The target is a MarR family DNA-binding transcriptional regulator from Bacillota.

Target sequence: MEKNVTIGQVNAAIYRNIQMLLSSTLNDLDIKNGQYDFFLVISLWEGLSQKELSEHLHISKSTTAKAVKNLTEKGYVRRQKDERDGRIEHLYLTEKGREKSPFVQSIFQKIIDVSTKGLSQTEITQLLTLMQKVLDNIISENMLLSEKEYENE

Starting minibinder sequence: SEEEEREFRKALAKQQLNIVFFQILLLQKLYRDRKEEGASEEELKEIKKRLRRLVNIGRSILRNSGGSFFDFFPFFYFLSQVDREFESE

Computed backbone of the complex, before any changes:
Amino acid sequence: MEKNVTIGQVNAAIYRNIQMLLSSTLNDLDIKNGQYDFFLVISLWEGLSQKELSEHLHISKSTTAKAVKNLTEKGYVRRQKDERDGRIEHLYLTEKGREKSPFVQSIFQKIIDVSTKGLSQTEITQLLTLMQKVLDNIISENMLLSEKEYENE
Amino acid sequence: SEEEEREFRKALAKQQLNIVFFQILLLQKLYRDRKEEGASEEELKEIKKRLRRLVNIGRSILRNSGGSFFDFFPFFYFLSQVDREFESE
């Protein structure tokens, strides 16, 4: 069953399969797909406030609060009130979370290795160049569409 | 129609983020390989600079899209890891 595939179809398939691998591998941690960034950013910068975490990820305060709540309920994250301003809560890994952090980080390294297996440095460099051309074309189209909306006024 | 054009722009933004994500993976691999092979600090800094530029493009796309791309969580992790490495050296 041979079919011509587009760059868009291949790109979307790569992304979906990476997400499936992440879900399958990290299912033991019982962390929802959208919440790994919260866990990993906390693991890199323990002591961040919940507000700072929301700002770092460019995600709403309510969505951040839900993720922190879930991570806390699963026993990976704990809150600690700021000594000077009790309205501020700082986020830390628990012992359980600290134990799992290196494992989660290693999975992303494995994804890199699996995704690039058999590619030479020359092939990687060529692929980066070609993908940048594709990206530039899409960005340019978005700019033209925005200009059309403005000019119709 | 406006709704059709808005949906098209969302689809383009999603494709942009997918492309940015995969380039970040490729650059992380390239960085590791070149570092292991003893590449100059100048070359390694250029790879990091390119990686940071890609992350900034991704942040811009996410901001302009209304922040709906939670399924790009490895995105911020890779940025954070690169920034941490940059500051330690």

All structures and binding effects described here were computed, and none was measured experimentally.

## Round 1: R50L

R50L weakened the modelled interaction. Arg50, in the binder's second helix, had rested against target Leu128, whereas leucine made no lasting contact. The shorter side chain probably could not reach across, and a new backbone hydrogen bond from binder Phe73 to target Tyr15 did not compensate. The starting design was kept.

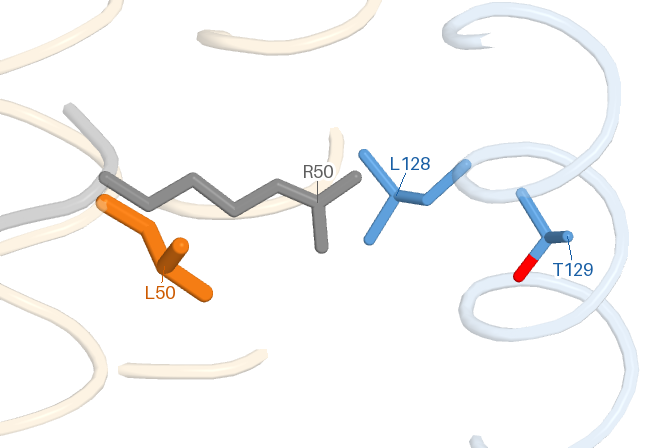
R50L near target Leu128 and Thr129, with the old side chain in gray, the new one in orange and target residues in blue. These views use one predicted model apiece and draw its polar contacts as dashes; the text goes by what most predictions agree on, which may be fewer bonds.

## Round 2: R32K

With R32K, predicted binding was essentially unchanged. Arg32, in the binder's first helix, had formed a hydrogen bond with target Gln109 and a salt bridge with Asp113. Lysine kept the charge but only grazed both. New packing elsewhere, including binder Gln16 against target Ile139, may have offset the loss. The mutation was not retained.

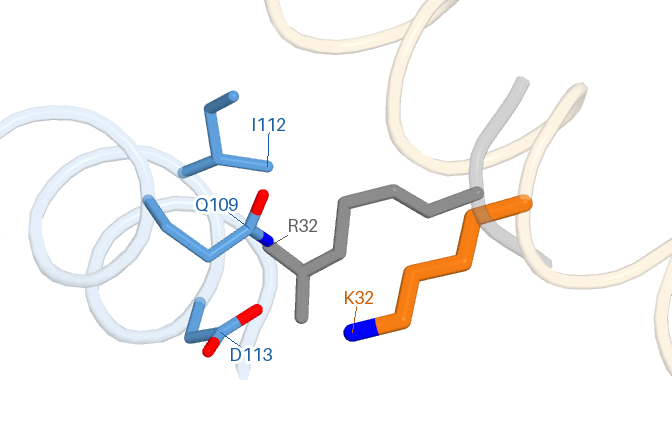
R32K beside target Gln109, Ile112 and Asp113.

## Round 3: F22I/N64K

F22I/N64K improved the modelled interface. In the first helix, Ile22 kept the phenylalanine's contacts with target Ile14 and Met131 and added Asn11, suggesting that a compact, branched side chain suited this site. Position 64, in the second helix, had no stable target contact before or after. Although neither mutation could be credited separately, the pair became the best design so far.

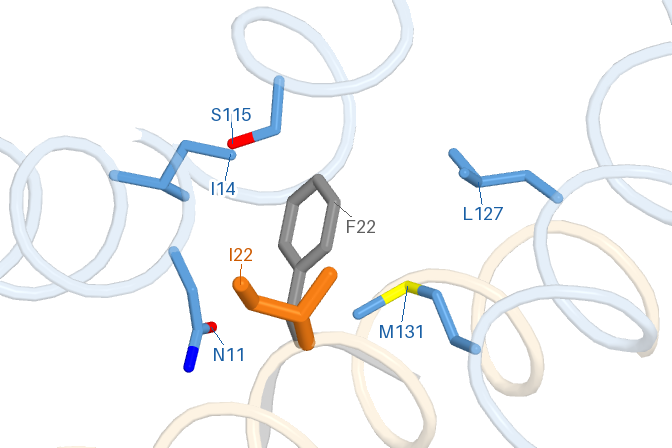
F22I among target Asn11, Ile14, Ser115, Leu127 and Met131.

## Round 4: L25F/R59Q

L25F/R59Q scored below the best design so far and was dropped. In the first helix, Phe25 retained the leucine's contacts with target Ile111 and Ile112 and also reached Ile18 and Ser115. In the second, glutamine gave up Arg59's contact with target His58. Either that loss or crowding by the larger ring could have been responsible.

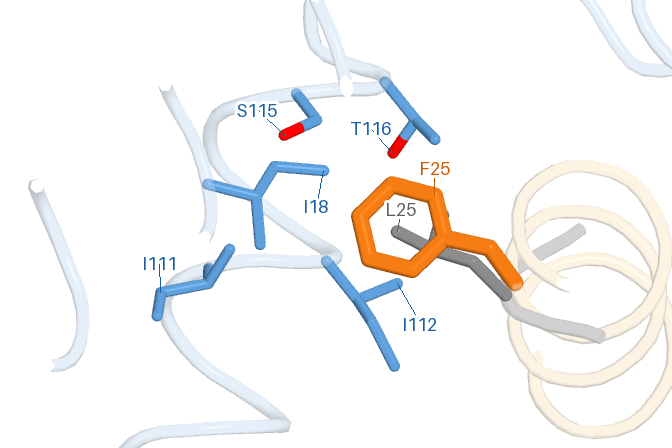
L25F with target Ile18, Ile111, Ile112, Ser115 and Thr116.

## Round 5: Q16N/K29W

Q16N/K29W, both in the first helix, was predicted to destabilize the complex. Asn16 still lay against target Leu135 and Ile138 but lost the hydrogen bond to Asn142, plausibly because it is shorter than glutamine. Lys29 had touched target Thr116; tryptophan hydrogen-bonded to it and also met Ile112, Gln121 and Ile124. Meanwhile, binder Ile19 lost target Met131, and binder Glu37 lost its hydrogen bond to target Gln121. The pair was discarded.

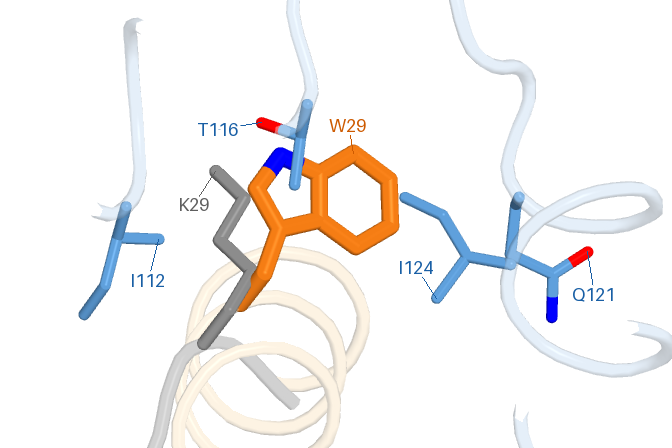
K29W among target Ile112, Thr116, Gln121 and Ile124.

## Round 6: K29L

K29L reduced predicted binding and was not kept. Leucine touched target Thr116 just as lysine had, so the contacts did not explain the decline. Lysine's flexible chain and charged tip may suit this position better than a hydrophobic side chain.

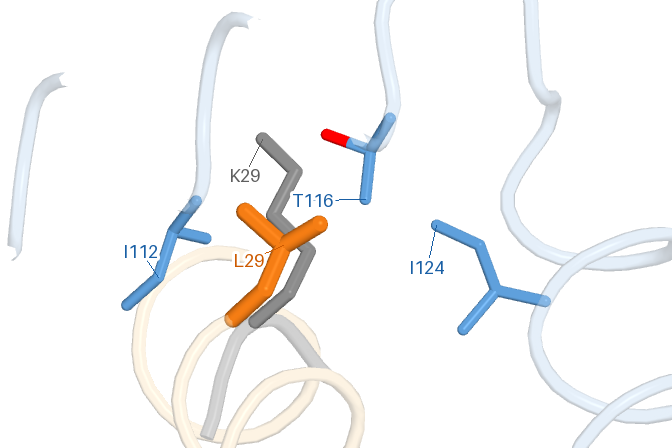
K29L near target Ile112, Thr116 and Ile124.

## Round 7: I19N/R50I

The modelled interface deteriorated sharply with I19N/R50I, and the binder could no longer be placed reliably on the target. Ile19, in the first helix, had nestled against target Met131 and Leu135, while Arg50 had only brushed Leu128. Placing a polar amide against that hydrophobic surface was a likely cause, although replacing Arg50 had also been unfavorable in round 1. Both mutations were rejected.

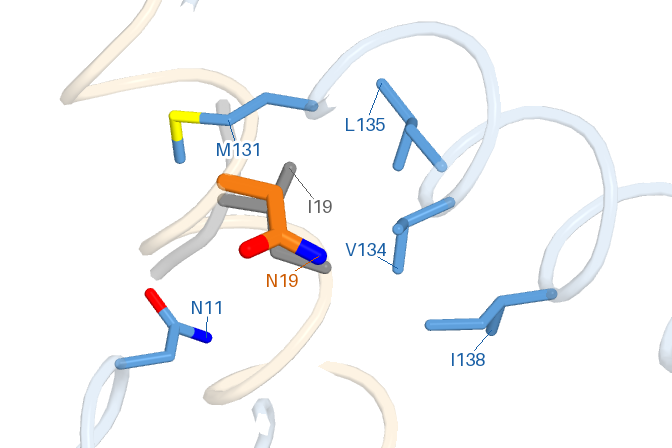
I19N, overlaid on the earlier design's pose, with target Asn11, Met131, Val134, Leu135 and Ile138.

## Round 8: I57F/P74M

I57F/P74M left predicted binding about level. In the binder's second helix, Phe57 lay against target Leu135 and Ile139, where isoleucine had only skimmed Ile139. In the binder's loop, replacing Pro74 with methionine exchanged target Leu22 for Phe108. Other packing appeared, but binder Phe76 lost target Leu57 and binder Ser80 lost its hydrogen bond to target His56. Gains and losses may have cancelled, and the pair was not adopted.

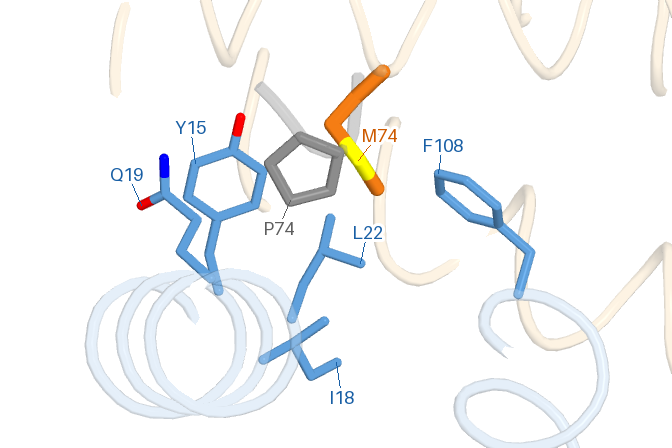
P74M with target Tyr15, Ile18, Gln19, Leu22 and Phe108.

## Round 9: L27Q/F73N

The modelled interaction got weaker with L27Q/F73N. Gln27, in the first helix, preserved the leucine's contact with target Leu128. In the loop, Phe73 had leaned on target Leu22 and Asp37, whereas asparagine made only glancing contact with Tyr15 and Gln19. Both mutations removed hydrophobic surface, with the lost ring perhaps mattering more. Neither was kept.

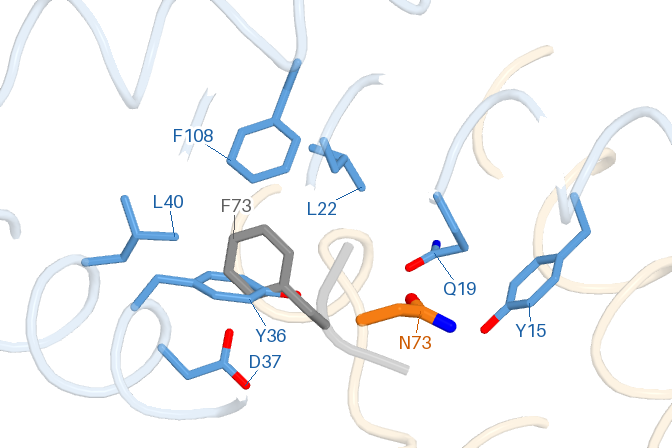
F73N with target Tyr15, Gln19, Leu22, Tyr36, Asp37, Leu40 and Phe108.

## Round 10: R9E/R59M

R9E/R59M scored below the best design so far. Arg9, early in the first helix, had formed a salt bridge with target Glu149, and glutamate replaced this with a presumably repulsive pairing of negative charges. Met59, like the earlier glutamine, failed to hold target His58. The binder's Phe76 and Ser80 also lost their contacts with target Leu57 and His56, respectively. The costs could not be separated, and both arginines stayed.

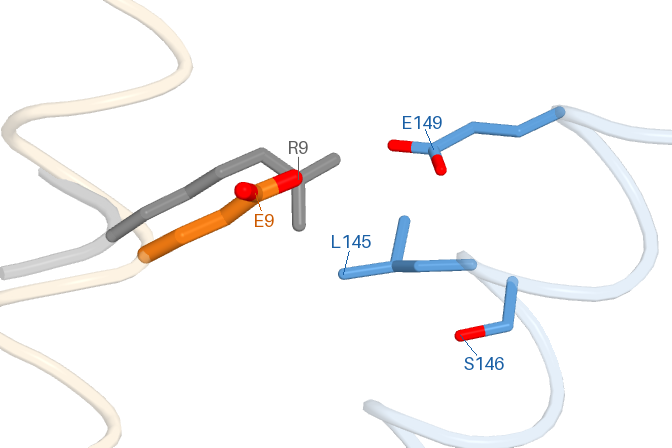
R9E near target Leu145, Ser146 and Glu149.

## Round 11: Q16L/I22F

Predicted binding fell with Q16L/I22F, and the pair was set aside. Leu16 kept target Ile138 but lost Leu135 and, having no polar group, the hydrogen bond to Asn142. Phe22 kept target Met131 but traded Asn11 and Ile14 for Ser115. Both replacements of Gln16 had now removed the same hydrogen bond, hinting that it mattered, though neither was tested alone.

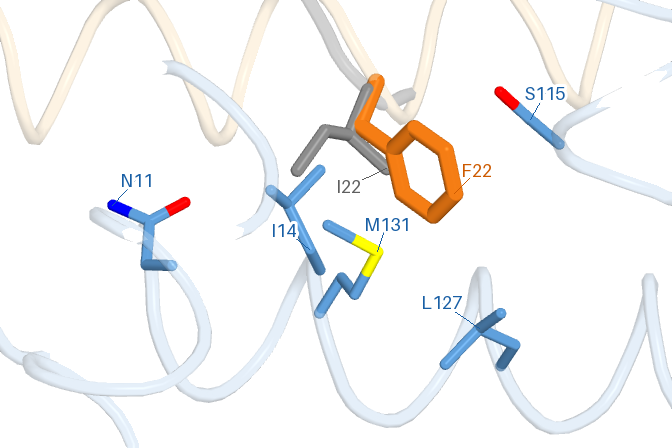
I22F among target Asn11, Ile14, Ser115, Leu127 and Met131.

## Round 12: D71N

D71N made no appreciable difference to the modelled interaction. Asp71, in the binder's loop, had scarcely met target Tyr15, while Asn71 formed a backbone hydrogen bond to it. The negative charge seemed to matter little here, and the mutation was not carried forward.

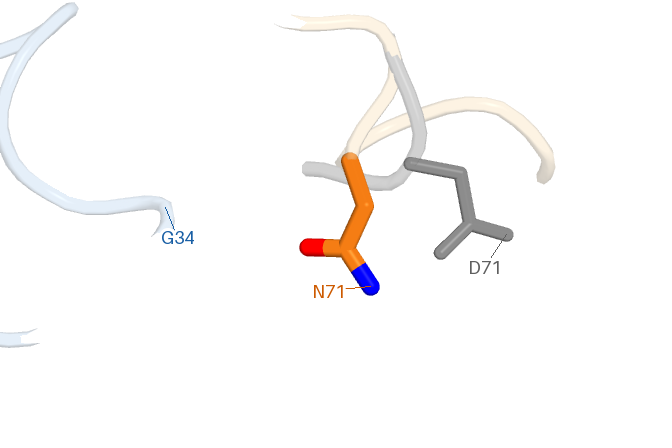
D71N near target Gly34.

## Round 13: V20I

V20I was predicted to stabilize the complex. Both valine and isoleucine sat against target Leu135 from the first helix, and the extra carbon may have filled the space more snugly. Elsewhere, binder Arg9 gained contact with target Leu145, binder Phe73 reached target Phe108, and binder Arg59 hydrogen-bonded to the backbone of target Leu57. V20I joined F22I/N64K in the best design so far.

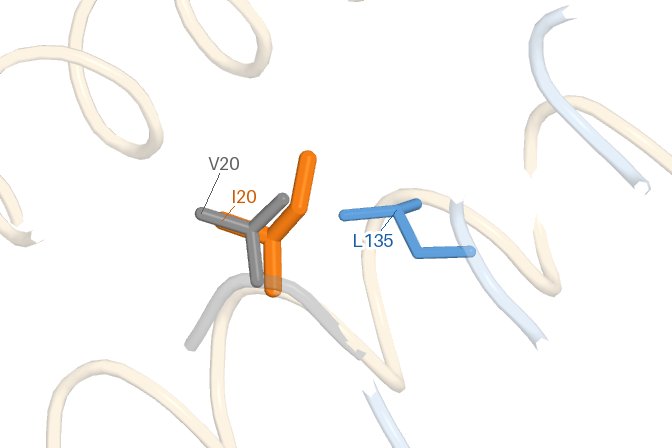
V20I beside target Leu135.

## Round 14: F76E

With F76E, the modelled interface deteriorated. Phe76, in the binder's third helix, had covered target Asp37, Leu57 and Ile59 and made a backbone hydrogen bond to Asp37. Glutamate kept Leu57 and hydrogen-bonded to His56 but lost Asp37 and Ile59, and some first-helix contacts also vanished. A carboxylate was probably a poor substitute for a ring between hydrophobic residues and another acid. Phe76 was retained.

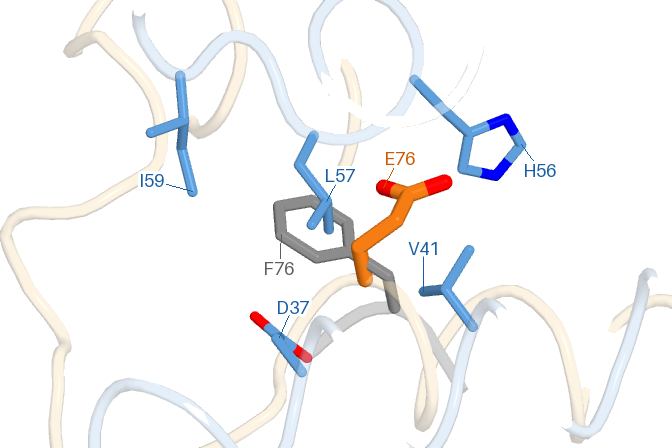
F76E with target Asp37, Val41, His56, Leu57 and Ile59.

## Round 15: F76L

F76L also scored below the best design so far and was dropped. Leucine still touched target Asp37, Leu57 and Ile59, but the backbone hydrogen bonds to Asp37 from binder positions 75 and 76 disappeared. Hydrophobicity alone seemed insufficient; the full ring may have helped seat this stretch of backbone.

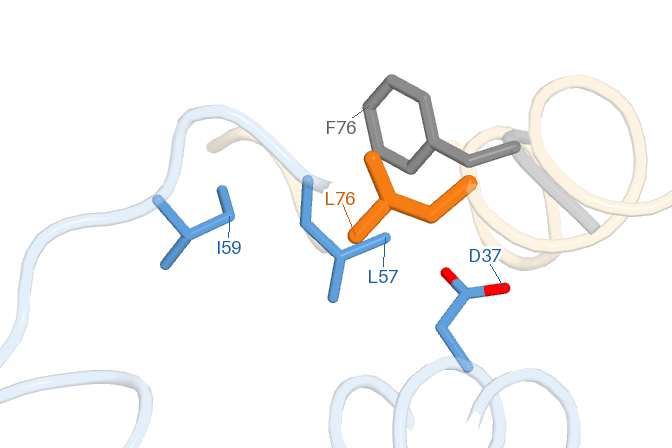
F76L against target Asp37, Leu57 and Ile59.

## Round 16: F21I

F21I gave a weaker modelled interaction. Phe21 had extended from the first helix to target Tyr15 and Ile18, while isoleucine had no persistent partner on the target. The site appeared to need the reach and broad face of an aromatic ring, and Phe21 stayed.

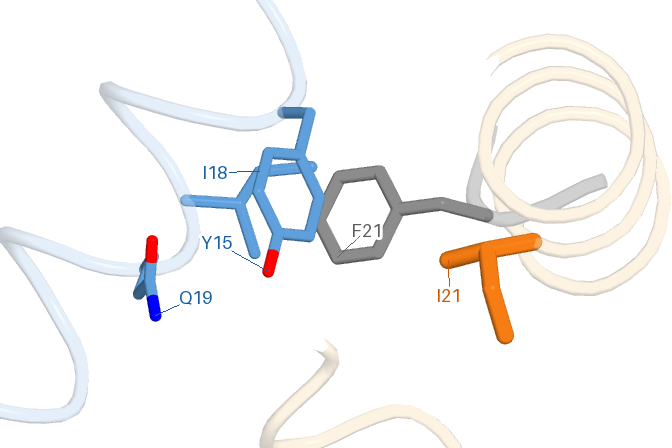
F21I near target Tyr15, Ile18 and Gln19.

## Round 17: I19F/F76E

I19F/F76E reduced predicted binding and was rejected. Phe19 met the same target residues as isoleucine, Met131, Val134 and Leu135, while Glu76 lost the ring's contacts and only brushed target His56. Binder Phe8, Leu12 and Gln16 also lost packing. Because F76E had been unfavorable by itself, the effect of I19F remained unclear.

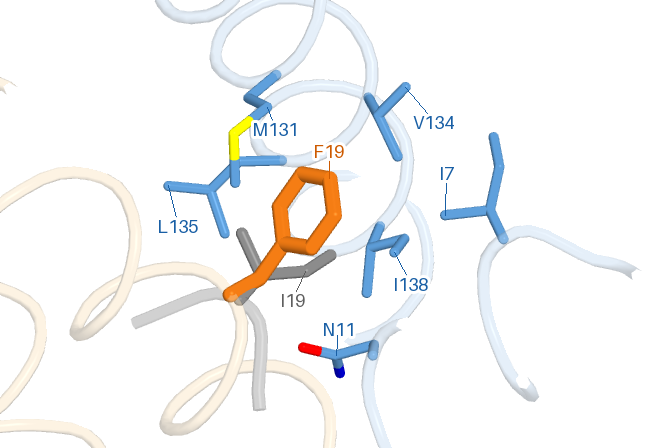
I19F with target Ile7, Asn11, Met131, Val134, Leu135 and Ile138.

## Round 18: I22F/L25F

I22F/L25F was predicted to destabilize the complex and was not adopted. Phe22 held target Ile14 and Met131 but lost Asn11, while Phe25 added target Ile18 and Ile111 to the leucine's Ile112 and Ser115. Binder Ile57, Arg59 and Pro74 each lost an interaction. Two bulky rings roughly a helical turn apart may have shifted the binder out of position.

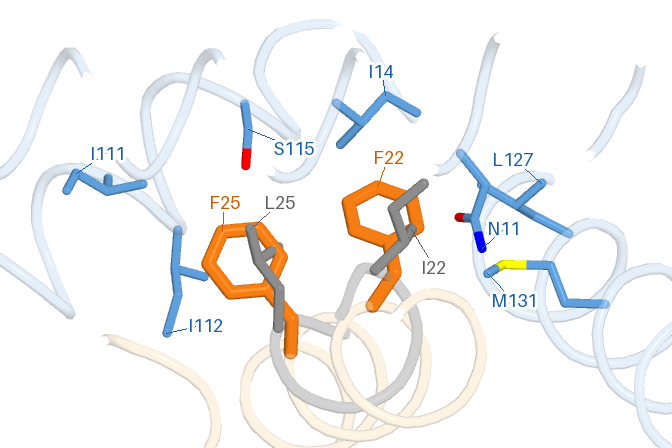
L25F and I22F with target Asn11, Ile14, Ile111, Ile112, Ser115, Leu127 and Met131.

## Final design and what the target favors

The best design overall came from round 13 and carried V20I/F22I/N64K. It scored far above the starting design, with a confidently predicted interface.

Final sequence: SEEEEREFRKALAKQQLNIIFIQILLLQKLYRDRKEEGASEEELKEIKKRLRRLVNIGRSILRKSGGSFFDFFPFFYFLSQVDREFESE

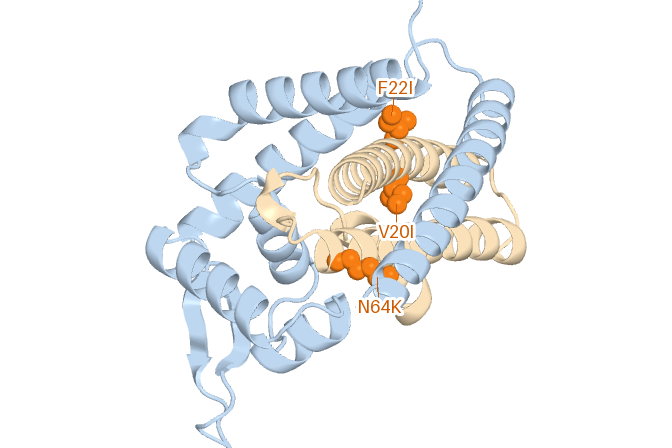
The final complex, with the target in pale blue, the binder in pale orange and the side chains that differ from the start as orange spheres.

The predictions favor a hydrophobic face on the binder's first helix. Ile19, Ile20, Ile22, Leu26 and Leu27 cover the target's nonpolar stretch from Ile124 to Leu135, and Leu25 meets target Ile112. Isoleucine was preferred over valine at position 20. Aliphatic side chains also appear preferable at 19, 22 and 25, although these were only changed in pairs.

Aromatic rings are favored at binder position 21, against target Tyr15 and Ile18, and at 76, against target Asp37, Leu57 and Ile59. The same probably holds at 73, near target Leu22 and Phe108.

Around these, the models favor keeping long polar side chains on the binder: Arg9 for target Glu149, Gln16 for target Asn142, Lys29 by target Thr116 and Arg59 by target His58. The evidence for Arg9, Gln16 and Arg59 comes only from paired mutations. Arg50 was preferred over leucine despite its marginal contact, while conservative changes at 32 and 71 were tolerated.

The predictions argue against a polar residue at 19, a negative charge at 9 or 76, and the loss of the ring at 21 or 76. They also caution against adding bulk merely to touch more of the target, since larger rings at 25, 29 and 57 widened contact in variants whose predicted binding did not improve.